# Fitting a minibinder to a molybdenum cofactor assembly chaperone

This site asks a binder to cover nonpolar side chains while accommodating the charges that surround them. The target, the nitrate reductase molybdenum cofactor assembly chaperone of Loigolactobacillus, presents helical methionines among lysines and acidic residues, next to a short strand whose backbone offers hydrogen bonds.

Target sequence: MINIQRVDELRPGFVYFSHLLDYPDDEVMLPTFLSDFQRDYPETENKVAFVKWIEKMQSKSLFNLQKEYSNLFELNKRFTLYLSYYRYQDSRERGQLLAKLKMLYEMFGVSVDGDELADYFPLMLEFLSYGEWDQDERQQDIGLVFQVIEDGTYNIIQNEVEYADEDYLELVRLLRQEFKSCIVPQQEVARS

Starting binder, 63 residues: MSDEDSEDEEARAELARRRFRRLKGGIFSEVAYLFYRLFSDPSLSFSTKVYIYLLFEFFFSLR

Backbone model:
Amino acid sequence: MINIQRVDELRPGFVYFSHLLDYPDDEVMLPTFLSDFQRDYPETENKVAFVKWIEKMQSKSLFNLQKEYSNLFELNKRFTLYLSYYRYQDSRERGQLLAKLKMLYEMFGVSVDGDELADYFPLMLEFLSYGEWDQDERQQDIGLVFQVIEDGTYNIIQNEVEYADEDYLELVRLLRQEFKSCIVPQQEVARS
Amino acid sequence: MSDEDSEDEEARAELARRRFRRLKGGIFSEVAYLFYRLFSDPSLSFSTKVYIYLLFEFFFSLR
Repeated sequence: MINIQRVDELRPGFVYFSHLLDYPDDEVMLPTFLSDFQRDYPETENKVAFVKWIEKMQSKSLFNLQKEYSNLFELNKRFTLYLSYYRYQDSRERGQLLAKLKMLYEMFGVSVDGDELADYFPLMLEFLSYGEWDQDERQQDIGLVFQVIEDGTYNIIQNEVEYADEDYLELVRLLRQEFKSCIVPQQEVARS
Repeated sequence: MSDEDSEDEEARAELARRRFRRLKGGIFSEVAYLFYRLFSDPSLSFSTKVYIYLLFEFFFSLR
């Protein structure tokens, strides 16, 4: 079950988080990216940490940031941002989940227009930003997106032991911590 | 910011808008919900769900 009020409070952030988890471009390096985030994002427990993270990111050259991104997320299946991969690998079950996600996106007024997979973390955050779920009686069904994000980020963090100092893994930890406030605890969801 | 920087920002904003165009609005959200509900039925076989998915993709490719 999802705390919809909390999701709506955090909603202004999802487009920024999507950009931060996508391949770095000039847009995330602009001073206005940071100032717009500070203006738009609510005062959560983690906002200061997100701001500090963005400042650290912007202190790097774009080229070095892109190398860090690729080395961690693109050249290493251990930290893939295709979040259902950790549970399902390339199974039939993963195919079913990807199809179900696409149907959910269409249900809330958006569709994937291209070749990207529906469980790609930046794309899921785009859906949370632009999907027409906030006035829909069926809005609890976005819980599927949060289930995939929670499970994927849990597995990323379980895999980080030797990589704990990677800046992008710190970002994933912050996002997991922030998103946990959107999930109403259930009996079977007792993990850190 | 220089005039070149302002033009670069406008070009990047246009590119971002093009990216978000792949999140286009659906006019058949109620039909998509019926597919979602049907696809969520745990009693259906894998092959039946493949058929449902193919119908979903065919229907939504017509727009």

All structures and binding changes here are computational predictions, not measurements. Each trial mutates the template, the best binder so far, and is compared with it.

## The first helix and its adjoining loop

Trial 1 models p.Glu9Ser, at a first-helix position with no lasting target contact, and the mutation appears to leave predicted binding unaffected. Serine finds no partner either, which probably explains the indifference. The template stays.

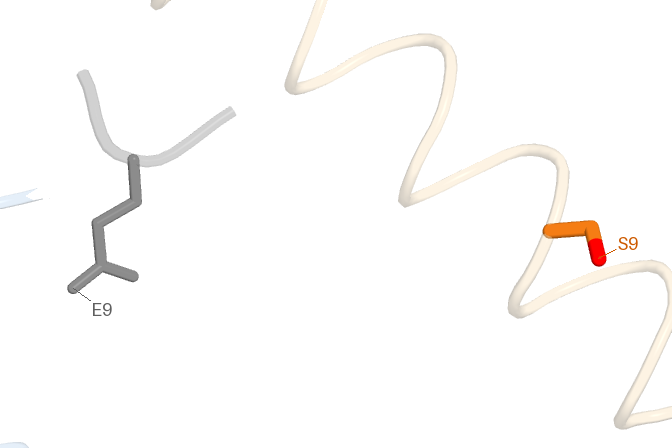
The p.Glu9Ser site, with the old binder overlaid on the new pose, shows the old side chain in gray and the new in orange, while target residues, blue in other close-ups, are too distant to draw. Here and below, any dashes link polar atoms that lie close in one sampled model; the text follows the consensus of the predictions, so the two can differ.

Trial 2 combines p.Glu9Ile, p.Phe20Val and p.Phe56Met. Binder Glu9 has no steady partner, loop residue Phe20 rests against target Glu126 and Tyr130, and third-helix Phe56 covers target Lys102, Met103 and Glu106. The set is predicted to make the binder far inferior to the template and is dropped. No reliable pose emerges. Losing aromatic surface is a plausible cause, but no single mutation can be blamed.

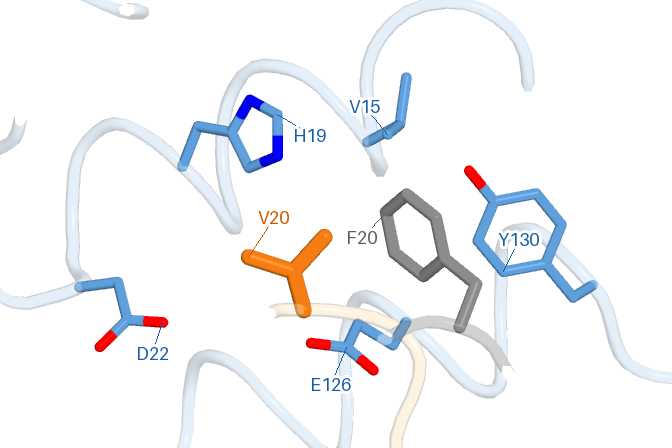
The p.Phe20Val mutation is overlaid on the earlier pose, near target His19, Glu126 and Tyr130.

## The second and third helices and the strand edge

Trial 3 introduces p.Tyr33Asp in the second helix, where tyrosine lies against target Met107 and Arg138. The swap is expected to leave an equally good binder, so the template stands. Aspartate keeps both contacts and forms a salt bridge with Arg138, while binder Arg21 reaches target His19. Charge pairing may offset the lost ring.

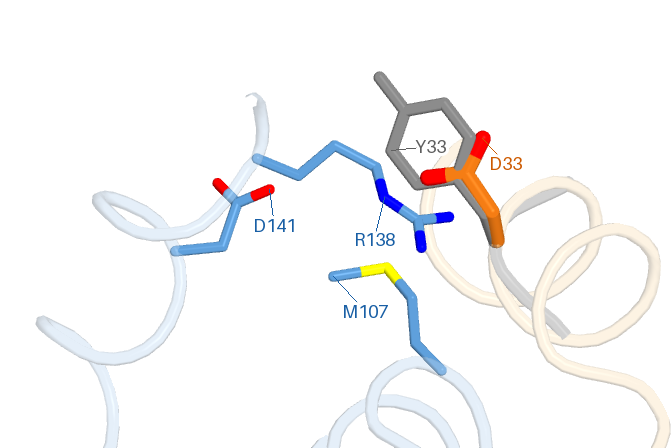
The p.Tyr33Asp mutation appears beside target Met107, Arg138 and Asp141.

Trial 4 joins p.Lys24Phe, p.Phe35Ile and p.Tyr36Trp. On the binder's strand, Lys24 pairs backbones with target Ser111. In its second helix, Phe35 touches target Met103, and Tyr36 sits among target Lys100, Met103, Leu104, Met107 and Asp141. Carrying all three, the binder is about unchanged in computed binding, and they are not kept.

Ile35 and Trp36 retain those partners, with tryptophan adding a hydrogen bond to the target's Lys100 backbone. The pose shifts, however: Phe24 disengages, backbone pairing with target Gly109 disappears, and binder Arg19 replaces Arg22 opposite target Asp113. Gains and losses may cancel.

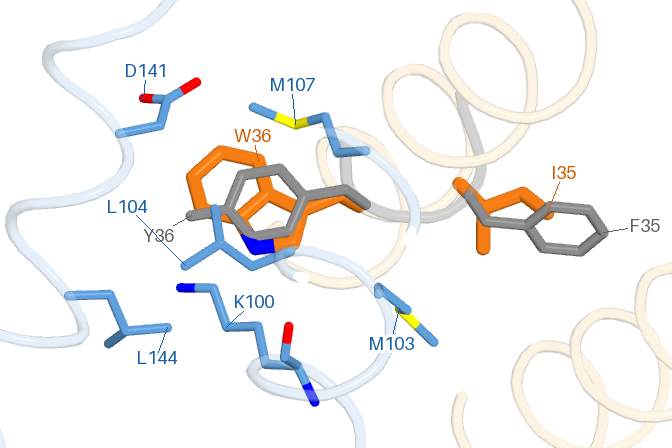
The p.Tyr36Trp and p.Phe35Ile mutations are shown with target Lys100, Met103, Leu104, Met107 and Asp141.

Trial 5 makes p.Phe60Glu, replacing a third-helix ring that leans on target Glu106. Swap it in and the modelled binder ends up binding much like the template, which stays. The new carboxylate lies near the equally negative Glu106, which gains a hydrogen bond from the backbone of binder Ile27. That bond, or screening by water, may soften the repulsion.

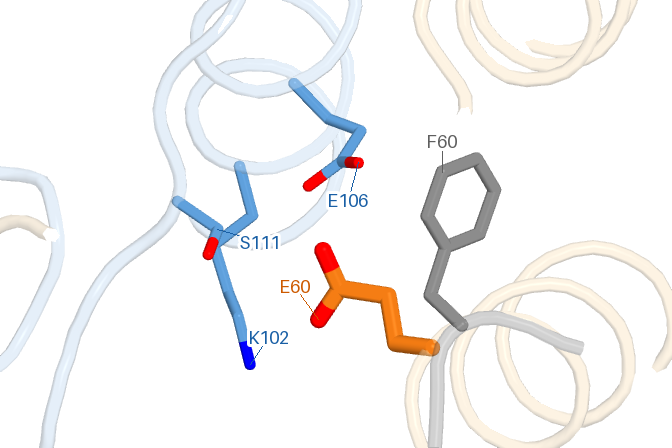
The p.Phe60Glu mutation is drawn with target Lys102, Glu106 and Ser111.

Trial 6 applies p.Glu30Arg to a second-helix residue salt-bridged to target Arg138. Taken on its own, it appears to disfavor predicted binding and is set aside. Arg30 holds no stable contact, although binder Arg21 picks up target His19. Replacing a complementary charge with a like one probably accounts for the cost.

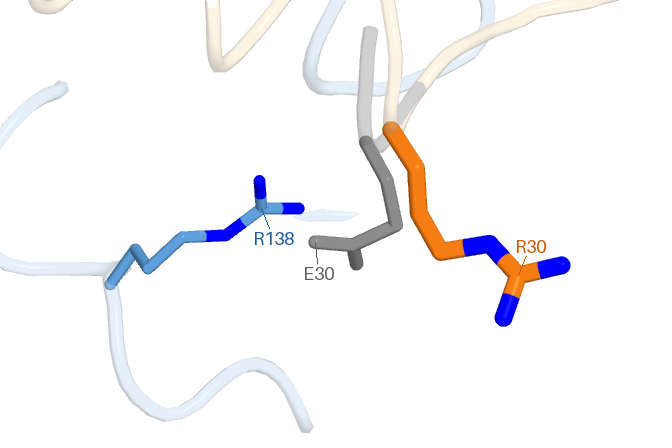
The p.Glu30Arg mutation is shown with target Arg138.

Trial 7 concerns p.Tyr53Leu in the third helix, where tyrosine contacts target Ala99 and Met103 and hydrogen-bonds to target Lys102. As modelled, the mutation appears to impair binding and is discarded. Leucine retains only Ala99, presumably because it lacks both the reach and the hydroxyl of tyrosine.

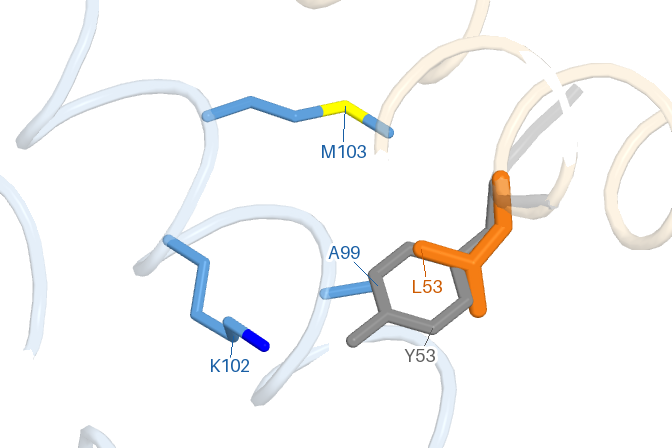
The p.Tyr53Leu mutation appears with target Ala99, Lys102 and Met103.

Trial 8 makes p.Ser40Glu, at a second-helix serine hydrogen-bonded to target Lys100. In predicted binding, this makes the binder inferior to the template, so serine remains. Glutamate forms a salt bridge with Lys100 but approaches target Asp141, which loses its contact with binder Tyr36. Repulsion and disturbed packing likely outweigh both the bridge and new packing between binder Tyr53 and target Lys102.

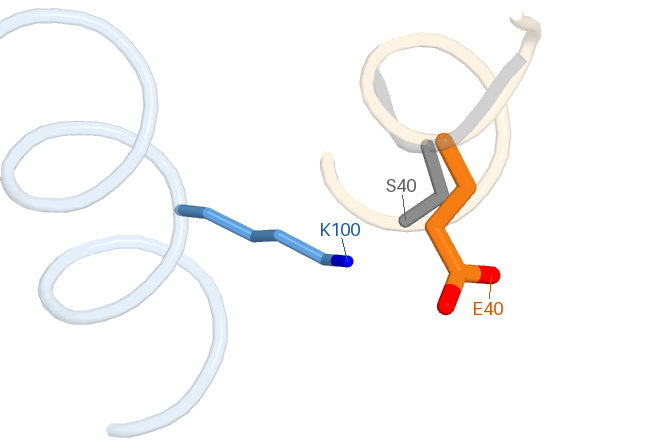
The p.Ser40Glu mutation is drawn beside target Lys100.

Trial 9 groups p.Gly25Val, p.Tyr33Ile and p.Phe39Glu. Binder strand residue Gly25 grazes target Gly109, Tyr33 meets target Met107 and Arg138, and second-helix Phe39 spans target Gln96, Ala99, Lys100 and Met103. Swapping these in is expected to yield a stronger binder, which becomes the template.

Val25 lightly brushes target Gly109 through Ser111, Ile33 keeps tyrosine's partners, and Glu39 retains Lys100 and Met103. Binder Phe20 and Arg21 gain target Val110 and His19, respectively. Meanwhile, target Arg138 loses its bridge to binder Glu30 and acquires a like-charged neighbor in binder Arg37. Valine's preference for strands or an acid near Lys100 might help, but their contributions cannot be separated.

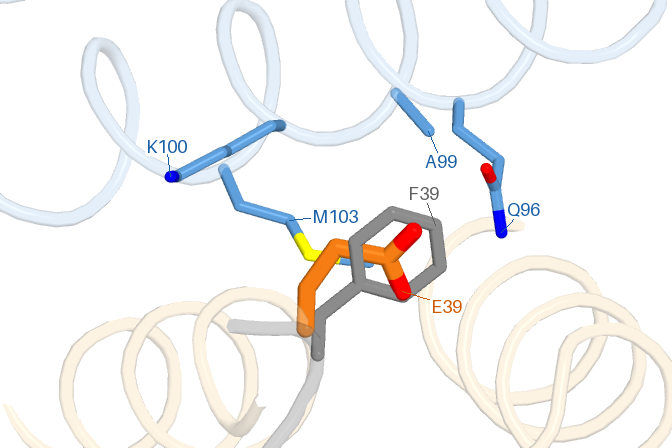
The p.Phe39Glu mutation is shown with target Gln96, Ala99, Lys100 and Met103.

## The strand and its flanking loops

Trial 10 introduces p.Leu23Ile in the strand. Leucine nestles among target Val110, Val112, Leu123, Glu126 and Phe127, with a backbone hydrogen bond to Glu126. Carrying isoleucine, the binder is impaired in computed binding, so leucine stays. The hydrogen bond survives and target Tyr130 comes into contact, but Val112 and Phe127 drop away, and binder Phe20 leaves Val110. Branching closer to the backbone seems to fit this pocket less well.

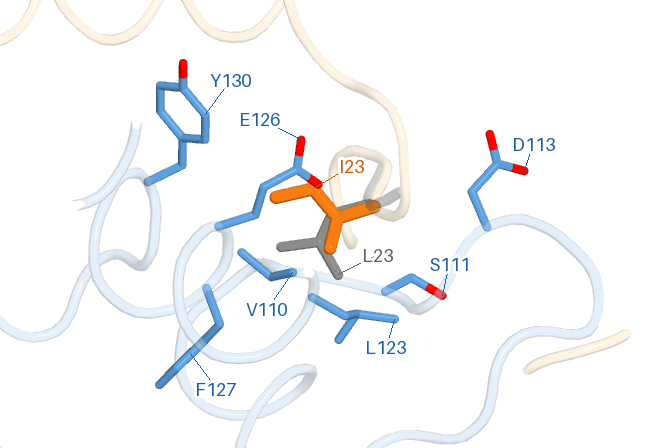
The p.Leu23Ile mutation appears among target Val110, Leu123, Glu126, Phe127 and Tyr130.

Trial 11 makes p.Lys24Leu, where lysine pairs backbones with target Ser111 and lies along both it and target Asp113. Swap in leucine and the prediction is a much weaker binder, which is dropped. The binder adopts a different pose, with Leu24 disengaged. Phenylalanine also lost contact here in trial 4, so lysine may help align the strand, although that combination carried no net penalty.

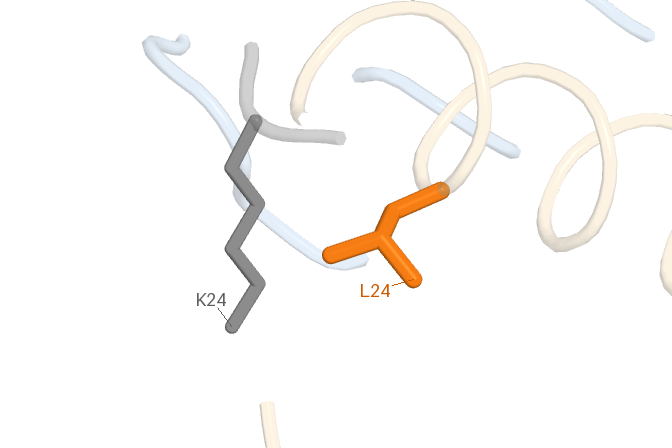
The p.Lys24Leu site is shown with the old binder overlaid on the new pose and no target residue near enough to draw.

Trial 12 applies p.Ile27Thr to a loop residue that only skims target Glu106. On its own, the mutation appears to favor modelled binding, and it enters the template. Threonine's contact is just as marginal, and binder Arg37 loses a salt bridge with target Asp141. These contacts do not explain the gain.

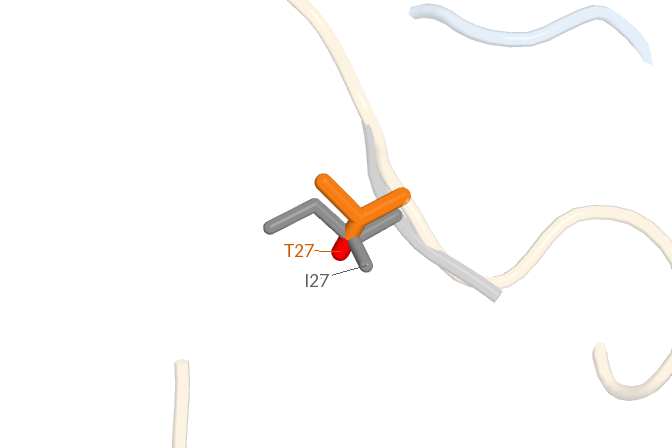
The p.Ile27Thr site is shown with no target residue within drawing distance.

Trial 13 models p.Arg21His in the loop before the strand. Arginine touches target His19, forms a salt bridge with target Asp22 and bonds through its backbone to target Glu126. Predicted binding appears essentially unaffected, and the template stands. Histidine keeps the backbone bond and hydrogen-bonds to Asp22, while binder Arg19 and Arg22 gain target Glu27 and Glu116, respectively. These polar contacts may compensate for the lost bridge.

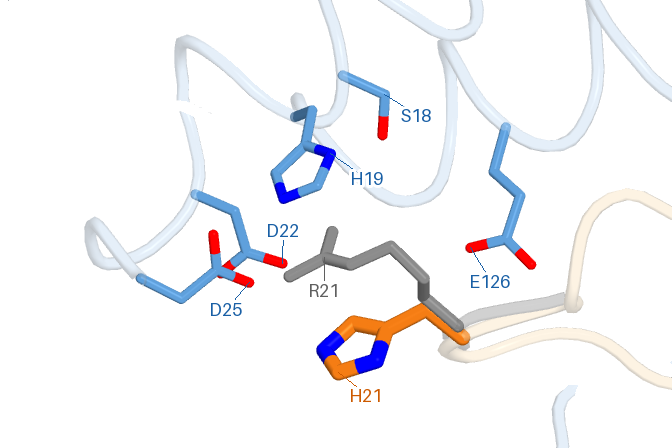
The p.Arg21His mutation is drawn with target His19, Asp22, Asp25 and Glu126.

## The helical face over the target's methionines

Trial 14 makes p.Tyr36Leu, replacing the ring that contacts target Lys100, Met103, Leu104, Met107 and Asp141. In computed binding, this makes the binder far inferior to the template, so tyrosine remains. Leucine keeps all but Asp141, and binder Leu23 loses target Val112. Since tryptophan preserved the Asp141 contact in trial 4, the position probably needs a large aromatic side chain, perhaps one with a polar group.

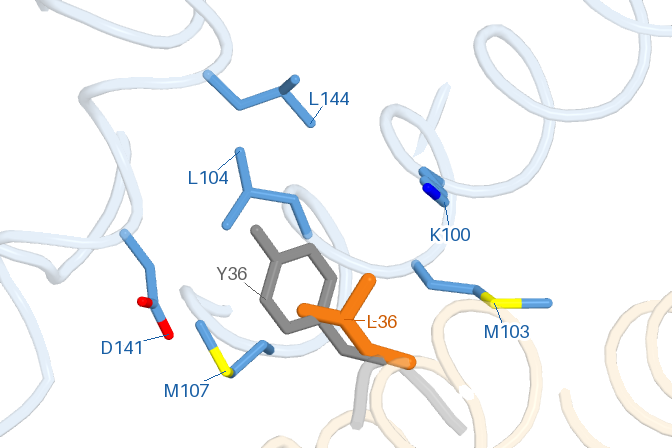
The p.Tyr36Leu mutation appears among target Lys100, Met103, Leu104, Met107 and Asp141.

Trial 15 introduces p.Ile33Phe, where isoleucine touches target Met107 and Arg138. The swap is predicted to leave a stronger binder and is carried forward. Phenylalanine keeps both partners, binder Glu30 regains its bridge to Arg138, and binder Arg37 no longer crowds that charge. Because aspartate matched tyrosine earlier, the benefit may owe more to the charge arrangement around Arg138 than to aromaticity itself.

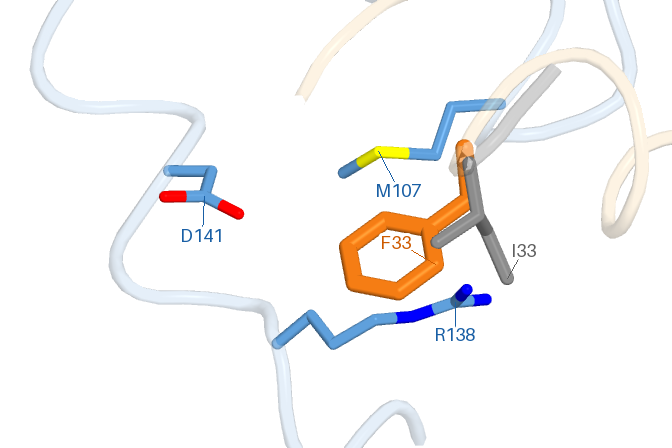
The p.Ile33Phe mutation is shown beside target Met107, Arg138 and Asp141.

Trial 16 combines p.Arg19Phe, p.Arg37His and p.Tyr53Gln, one in each helix. Binder Arg19 rests on target Tyr130, Arg37 has no persistent partner, and Tyr53 engages target Ala99, Lys102 and Met103. Carrying these, the binder is greatly impaired in predicted binding, and the template stays. Phe19 adds target Val15, His37 remains unengaged, and Gln53 keeps only Ala99. The losses at position 53 echo trial 7 and may contribute, though that mutation is not isolated here.

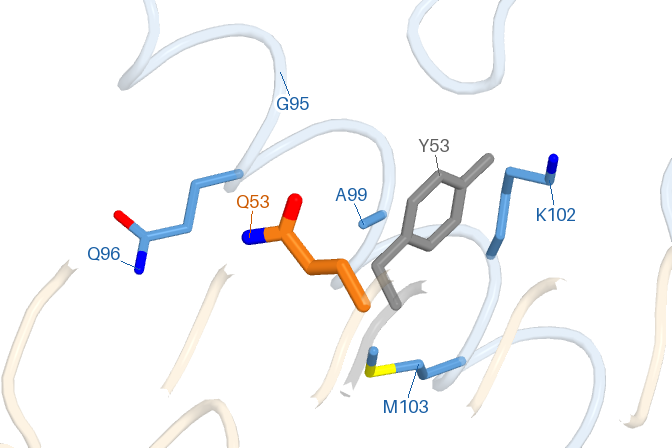
The p.Tyr53Gln mutation is drawn with target Gln96, Ala99, Lys102 and Met103.

## The whole interface

The best design is the template from trial 15, predicted to bind far better than the start. Relative to that start, it carries p.Gly25Val, p.Ile27Thr, p.Tyr33Phe and p.Phe39Glu.

Final sequence: MSDEDSEDEEARAELARRRFRRLKVGTFSEVAFLFYRLESDPSLSFSTKVYIYLLFEFFFSLR

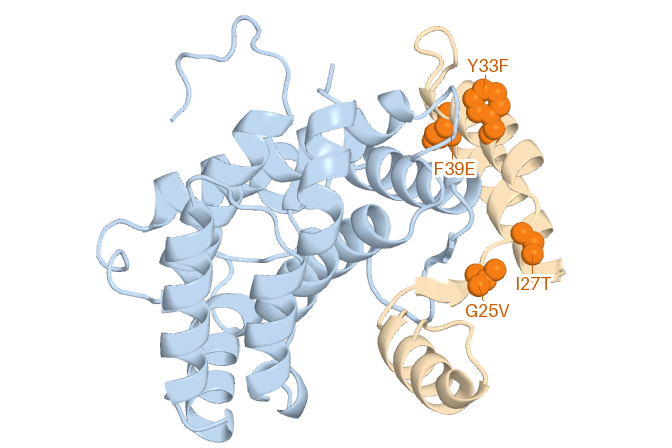
The final complex shows the target in pale blue and the binder in pale orange, with side chains that differ from the start as orange spheres.

The predictions favor a binder that joins strand pairing to helical packing. On the binder's strand, they prefer Leu23 in the largely nonpolar pocket and Lys24 alongside target Ser111. On its helices, they prefer a large aromatic at position 36 reaching from the target's methionines to Asp141, Tyr53 spanning target Ala99, Lys102 and Met103, and a small, polar Ser40. Binder Glu30 and Phe33 together suit target Arg138. Binder Thr27 is favored for unclear reasons, while Val25 and Glu39 are supported only as part of a combination.

The predictions argue against isoleucine at binder position 23, leucine at 24, 36 or 53, and a positive charge at 30. They also discourage glutamate at 40, where a new salt bridge comes with a repulsive neighbor.